# Side-chain choices in a minibinder against a phosphoesterase

Our target is a phosphoesterase from the Microgenomates group.

Target sequence: MRTLVISDSHGHIANLKHIMGFVKKYDISAVIHAGDWNTIESVKTVLEFGVPLYTVMGNADIDEGMEEYLTLNTKGFDRDFLKIEIDGRKIGIIHKALINDKRFESLDVLISGHYHSKEEKMVDFVKFVRPGAVINGVNFAIYETENNSIEFISEKYD

Starting binder: GRAFTYKELEEAVRAYMKKNPNATEEEVVADIKDQIVDFVKKNPEYKKGLMRRLIILDKIVKRLSQ

Here is the predicted structure of the unmutated complex.
Amino acid sequence: MRTLVISDSHGHIANLKHIMGFVKKYDISAVIHAGDWNTIESVKTVLEFGVPLYTVMGNADIDEGMEEYLTLNTKGFDRDFLKIEIDGRKIGIIHKALINDKRFESLDVLISGHYHSKEEKMVDFVKFVRPGAVINGVNFAIYETENNSIEFISEKYD
Amino acid sequence: GRAFTYKELEEAVRAYMKKNPNATEEEVVADIKDQIVDFVKKNPEYKKGLMRRLIILDKIVKRLSQ
């Protein structure tokens, strides 16, 4: 099963729409967003594609009613840390990951944002992943549950 | 006043880099992003311009780090 992994879109609707245009190409079954949407409008843009969304809040998620909107309209949400399971893979989602956080124990993968650079590293048998920031371009990652793998995608606009 | 105009963003980046000479580009962006967000929380009339300021911040940091 493939999940599309993004973060730090900061209200950049054009980049979000472009990224969501790749859902069919990569056979995406769910979207994970690691926070810093900035606006409810940008969340609505992703939800309109009809793919299940799992997300958390970042510090820039300042629209009034954001927490309530995410609670009511997503497949999974927590203000701080969301743990989900897809195909037996234990996936943690947090906006800012601190390496010694005990909540990351027993995860297969931890997905985070906050920093705008891409990262993939192993810490104590947990794969730590940052997809890169959507505000900076068409930047996303594909997480494949079958082999616990990450593929980073950056695509040019036309 | 501090509205994080282009000039004020560049000044903030330069001041941050001087005070934190070992900070990475992503650390500079992340920490100044937090300052901009805090300003907008206290001054909601600037909310409309938040995305533009964050785009400009990334560009300034990239330029000044090279």

Every structure and binding outcome we discuss is a prediction from a modeled interface, and none is a measurement.

## 1. D34N

The D34N mutant is predicted to lose much of its affinity for the target. In the starting binder, our incumbent, D34 on helix 2 hydrogen-bonds to target N59. Asparagine keeps the shape but drops the charge, and no reliable binding pose emerges. Perhaps the amide is a poorer partner here, though we have no contacts to check.

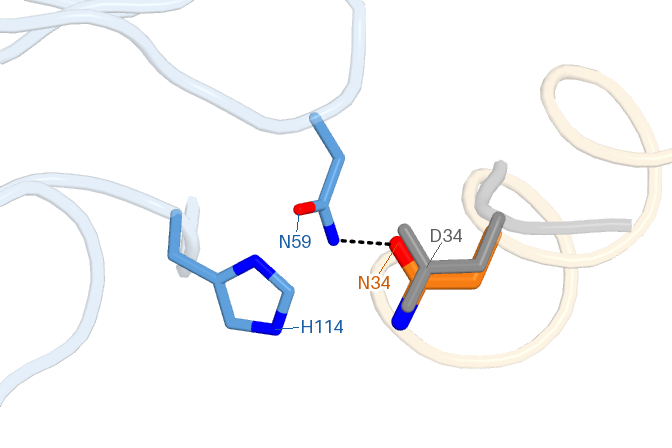
Binder mutation D34N, with the old side chain in gray, the new one in orange, and target N59 and H114 in blue. These views use one predicted model apiece and draw its polar contacts as dashes; a bond that most other predictions lack is treated as absent in the text.

## 2. L54I

Relative to the incumbent, L54I greatly strengthens the predicted association. On helix 3, leucine rests against target H10. Isoleucine keeps that contact and also reaches target I135, while binder K33 gains a hydrogen bond to H10. Branching closer to the backbone seems to fit the same nonpolar bulk more neatly into this space. We carry L54I forward.

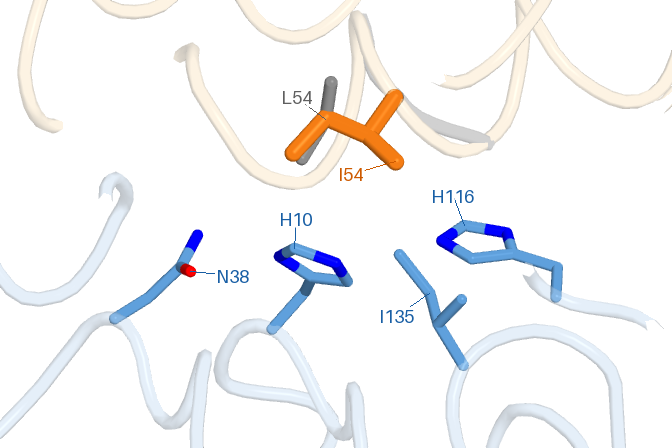
Binder mutation L54I among target H10, N38, H116 and I135.

## 3. K33F

In the K33F mutant, the binder's modeled hold is weaker. From helix 2, lysine forms salt bridges with target D8 and D36 and hydrogen bonds with target H10, H116 and the H114 backbone. Phenylalanine gives these up and lies against target H10 and A60. Binder D58 also loses its bond to target H116, so the ring may disturb its surroundings. We keep lysine.

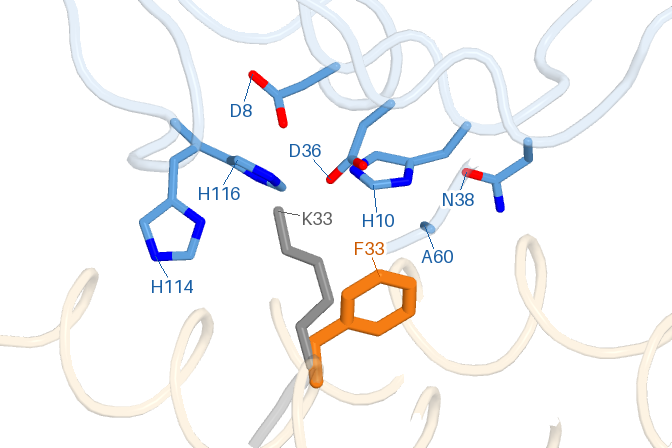
Binder mutation K33F with target D8, H10, D36, A60 and H116.

## 4. E26S

Compared with the incumbent, E26S makes for a better predicted binder. Glutamate on helix 2 touches target Y115, hydrogen-bonds to target S117 and forms a salt bridge with target R130. Serine gives up only the salt bridge, and binder V29 now meets target H116. The shorter side chain may let the helix settle closer. Our incumbent now carries L54I and E26S.

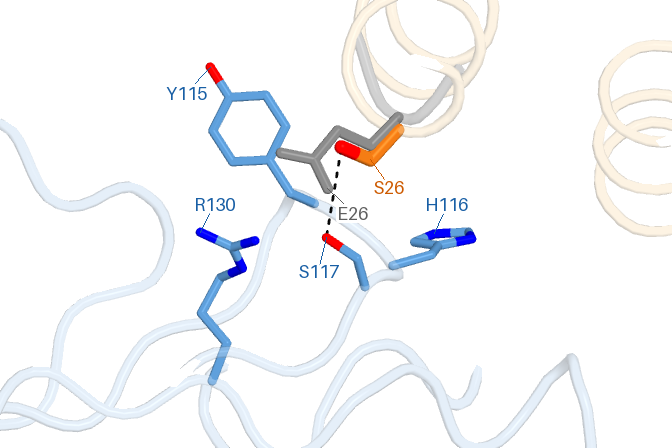
Binder mutation E26S beside target Y115, H116, S117 and R130.

## 5. A30R

With A30R, we expect the complex to form far less readily. Alanine on helix 2 tucks its methyl group against target H114 and Y115. The arginine mutant cannot be placed with confidence, plausibly because a long, charged side chain has no room there. Alanine stays.

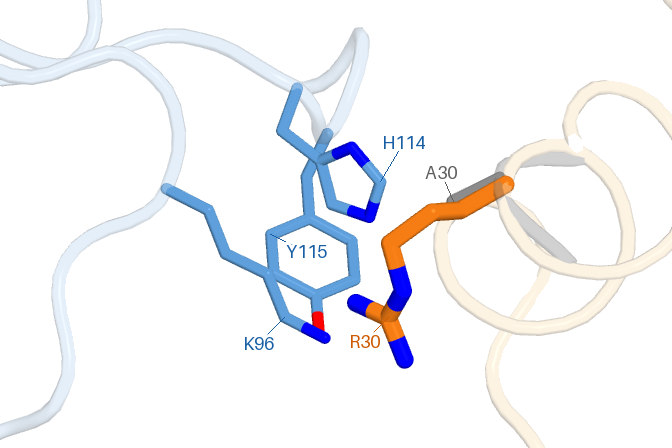
The A30R mutant laid onto the incumbent's pose, with target K96, H114 and Y115.

## 6. D58E

The D58E mutant is predicted to lose affinity. Aspartate on helix 3 hydrogen-bonds to target H116; glutamate keeps that bond and adds target N136. Over on helix 2, however, S26 leaves target Y115 as binder E27 moves against it, and binder V29 leaves target H116. The extra methylene may shift the binder enough to outweigh the new bond. We retain aspartate.

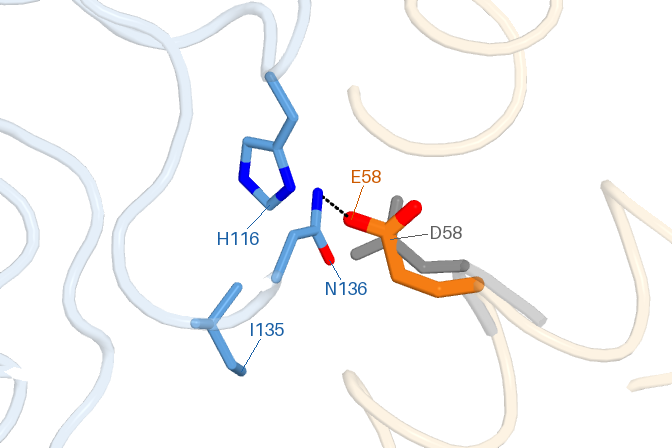
Binder mutation D58E near target H116, I135 and N136.

## 7. M51L

Relative to the incumbent, M51L sharply weakens the computed association. Methionine on helix 3 lies along the target loop of H10, G11 and H12. Leucine is also nonpolar, but yields no trustworthy pose. A slender, flexible chain may follow that loop in a way a shorter, branched one cannot, and methionine remains.

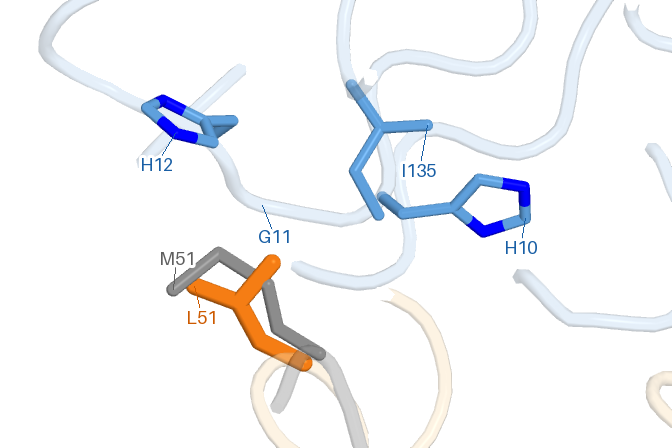
Binder mutation M51L with target H10, G11, H12 and I135.

## 8. A30K

In the A30K mutant, the predicted hold on the target is far weaker. Where alanine sits against target H114 and Y115, lysine leaves the whole pose uncertain, just as arginine does. Even this slimmer, flexible side chain appears to be too much for the site, so we set it aside.

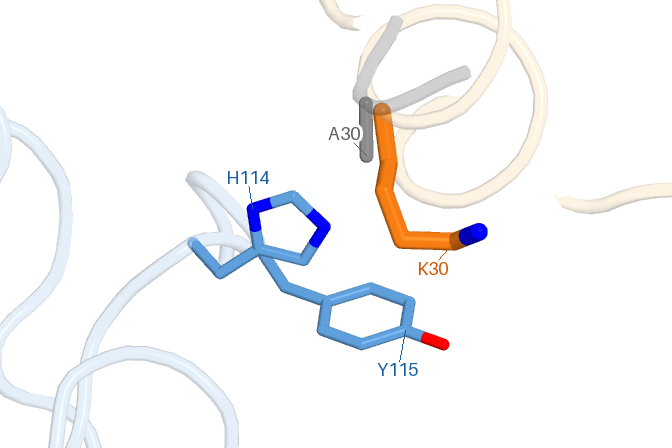
Binder mutation A30K beside target H114 and Y115.

## 9. K33L

K33L gives a binder predicted to be about equivalent to the incumbent. Leucine still touches target H10 but makes none of lysine's salt bridges or hydrogen bonds. Elsewhere, binder E27 meets target Y115 and binder M51 slips off target H10.

How can so many polar contacts go at so little cost? One possibility is that stripping water from lysine's charge uses up much of what those contacts earn. With no clear gain, the incumbent stands.

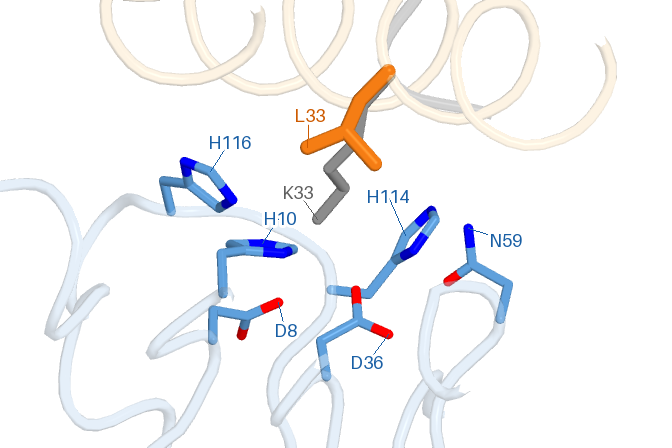
Binder mutation K33L among target D8, H10, D36, H114 and H116.

## 10. V37Y

If the binder takes on V37Y, its complex is expected to form much less readily. Valine on helix 2 contacts target A60. Tyrosine adds packing against target H10 and I62, plus a hydrogen bond to H10. But look at its binder neighbors: V40 loses target I62, M51 loses target H10, and K47 shifts its packing from target D63 to I62. The ring seems to gain contacts at their expense. We keep valine.

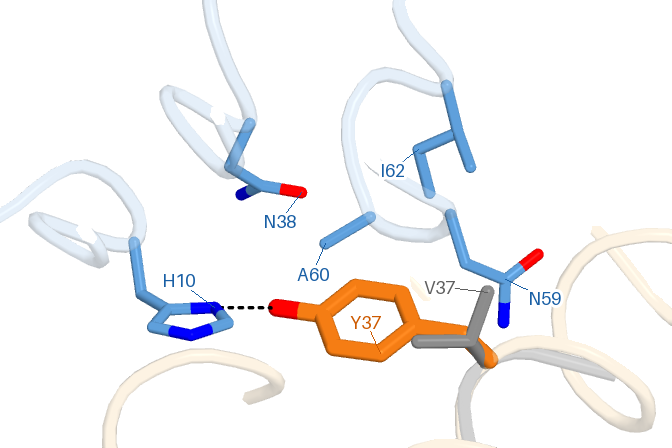
Binder mutation V37Y with target H10, A60 and I62.

## 11. D34L

The D34L mutant loses predicted affinity. Leucine trades the hydrogen bond to target N59 for packing against target N59 and H114. Notice that the penalty is smaller than with asparagine. Nonpolar contact may partly make up for the missing carboxylate, but aspartate keeps its place.

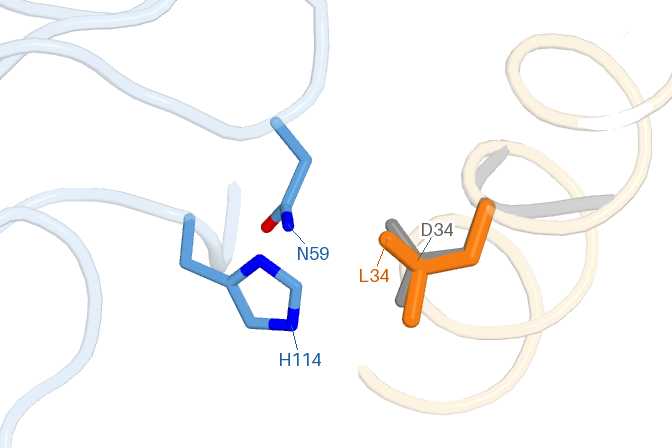
Binder mutation D34L next to target N59 and H114.

## 12. V29H

Against the incumbent, V29H greatly weakens the modeled association. Histidine at this helix 2 position touches target H116, as valine does, but binder D58 loses its hydrogen bond to that same residue. The larger, polar ring may upset the fit around H116, although this alone hardly explains so large a drop. Valine stays.

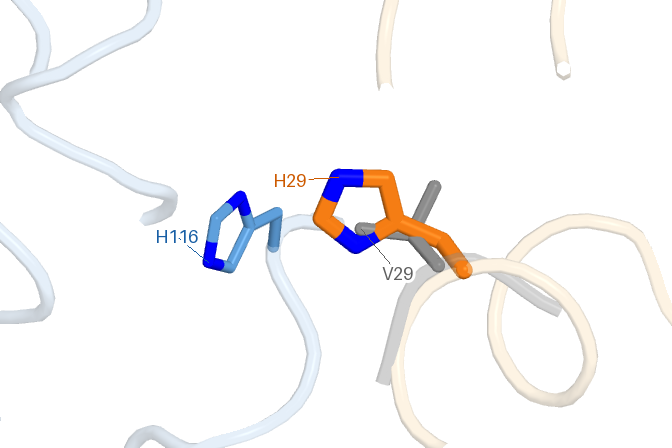
Binder mutation V29H beside target H116.

## 13. A30L

With A30L, the binder's computed hold is much weaker. Leucine replaces the methyl group facing target H114 and Y115, and again no dependable pose results. Since an uncharged side chain fares as poorly as arginine and lysine, size is the likely common problem. We stay with alanine.

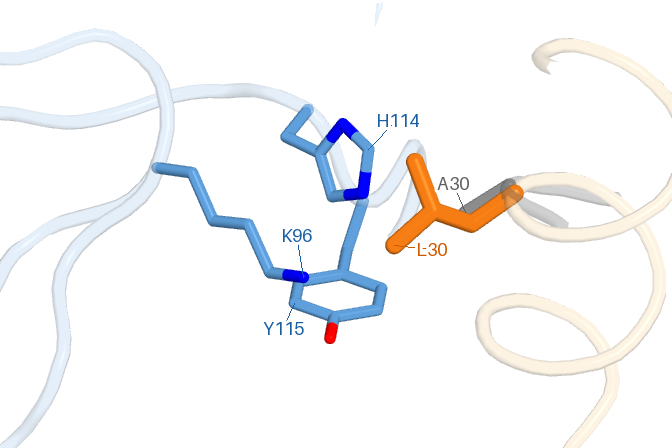
The A30L mutant overlaid on the incumbent's pose, with target K96, H114 and Y115.

## 14. K33Y

Relative to the incumbent, K33Y makes a far poorer binder in the prediction. Tyrosine exchanges lysine's polar network for packing on target H10 and A60 and a hydrogen bond to target N38. Binder E27, M51 and I54 pick up contacts, but V29 parts from target H116 and V40 from target I62. With leucine tolerated and both aromatics penalized, we suspect that a broad, rigid ring fits badly. Lysine remains.

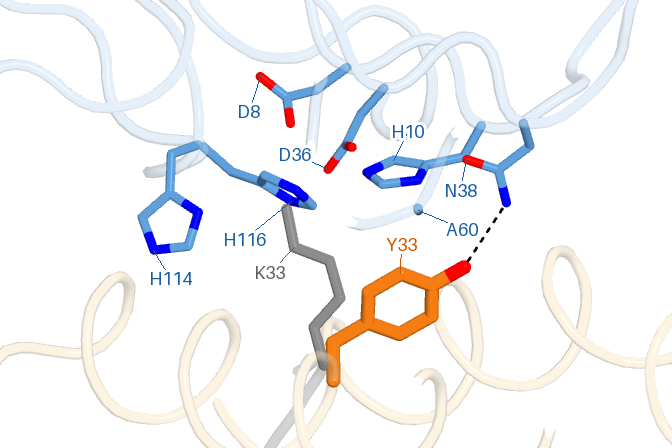
Binder mutation K33Y among target D8, H10, D36, N38 and A60.

## 15. V29M

After V29M, the complex is predicted to form far less readily. Compact valine leans on target H116, whereas methionine leaves us without a credible arrangement to inspect. Taken with histidine, this suggests little room for a larger residue, polar or otherwise. The incumbent is unchanged.

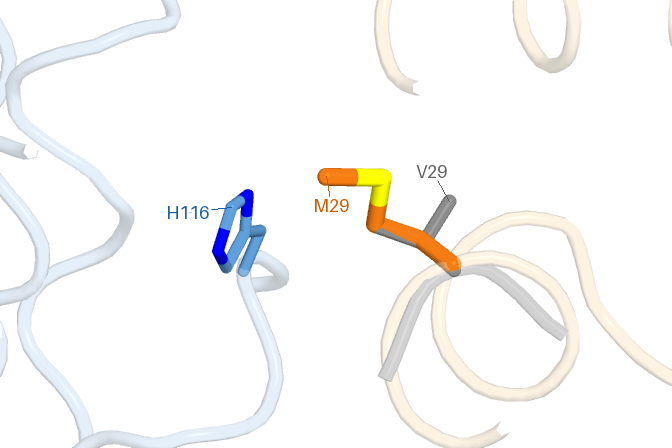
Binder mutation V29M near target H116.

## 16. D58Y

The D58Y mutant is expected to lose a great deal of affinity. Tyrosine rests on target N136 and forfeits the hydrogen bond to target H116, while binder S26 comes away from target Y115. Glutamate preserves the H116 bond and suffers less, so both a short reach and that bond probably matter. We keep aspartate.

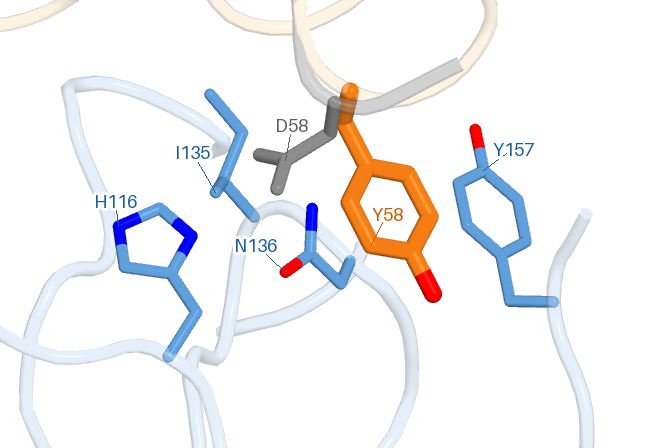
Binder mutation D58Y with target H116, I135, N136 and Y157.

## 17. K33D

Compared with the incumbent, K33D severely weakens the predicted association. Aspartate loses lysine's network and only grazes target H116, and binder V40 loses contact with target I62. Leucine tells us that the positive charge can be spared, but a negative one is probably repelled by target D8 and D36. We leave this mutation behind.

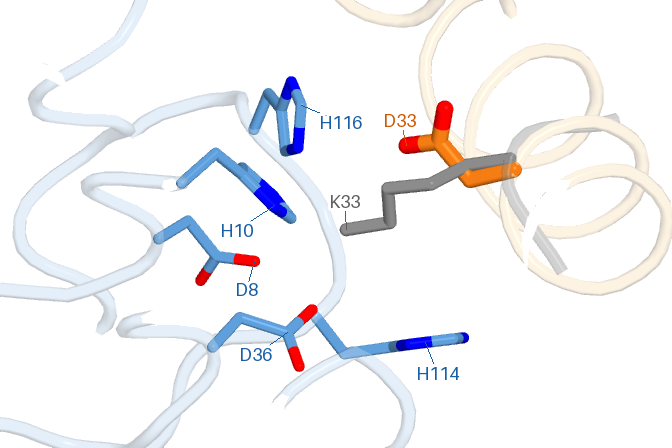
Binder mutation K33D with target D8, H10, D36, H114 and H116.

## 18. V37R

In the V37R mutant, the modeled hold is far weaker. Valine makes a simple nonpolar contact with target A60; with arginine, the binder's placement is in doubt. Charge may contribute, but the tyrosine result points toward bulk as a shared difficulty. Valine is retained.

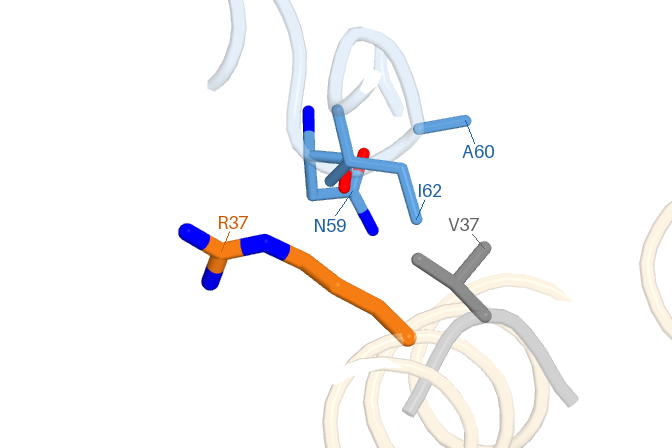
Binder mutation V37R beside target N59, A60 and I62.

## 19. I54Y

Relative to the incumbent, I54Y is predicted to give a much poorer binder. Tyrosine touches target H10 and I135, just as isoleucine does, so the contacts do not explain the loss. Given the gap between leucine and isoleucine, we can infer that this position is sensitive to exact shape. Isoleucine stays.

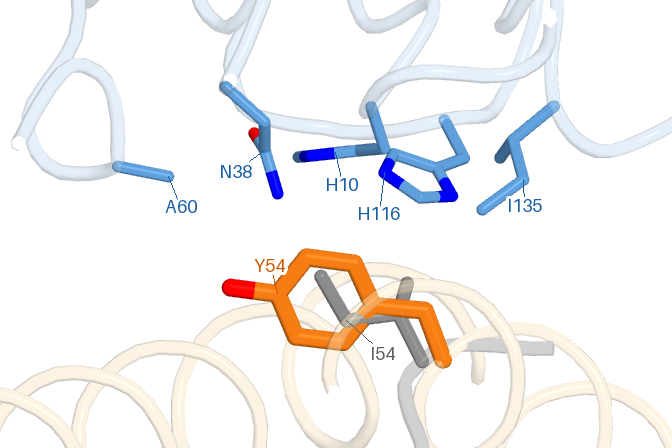
Binder mutation I54Y among target H10, N38, A60, H116 and I135.

## What this target wants from a binder

The best design in the series carries E26S and L54I. It is predicted to bind far better than the starting binder, and its interface is modeled with confidence.

Final binder: GRAFTYKELEEAVRAYMKKNPNATESEVVADIKDQIVDFVKKNPEYKKGLMRRIIILDKIVKRLSQ

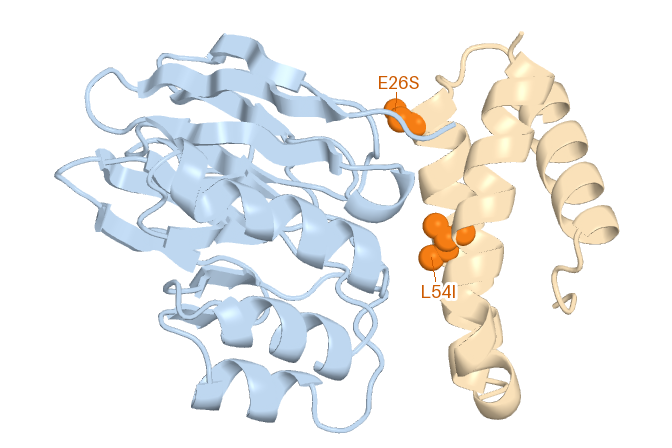
The whole final complex, with the target in pale blue, the binder in pale orange, and the side chains changed by E26S and L54I as orange spheres.

So what should we take away? Along binder helix 2, the predictions favor compact side chains: serine at 26 by target Y115 and S117, valine at 29 on H116, alanine at 30 against H114 and Y115, and valine at 37 on A60. Every larger residue tried at 29, 30 or 37 carries a heavy penalty. Binder position 34 does best with aspartate facing target N59. At binder position 33, lysine pairs with target D8 and D36 and leucine does about as well, while aromatic rings and a negative charge are disfavored.

Along helix 3, the predictions favor flexible methionine at 51 over the target's H10 loop, isoleucine at 54 between target H10 and I135, and short aspartate at 58 bonded to target H116. Binder V40 and K41 on target I62, K47 on target D63, and I55 on target I135 complete the interface, though none of our mutants tests them.

Above all, the predictions argue against adding bulk just to collect contacts, since a new bond often comes with losses nearby. They also urge care with conservative swaps, because D34N, M51L and L54I each change predicted binding a great deal.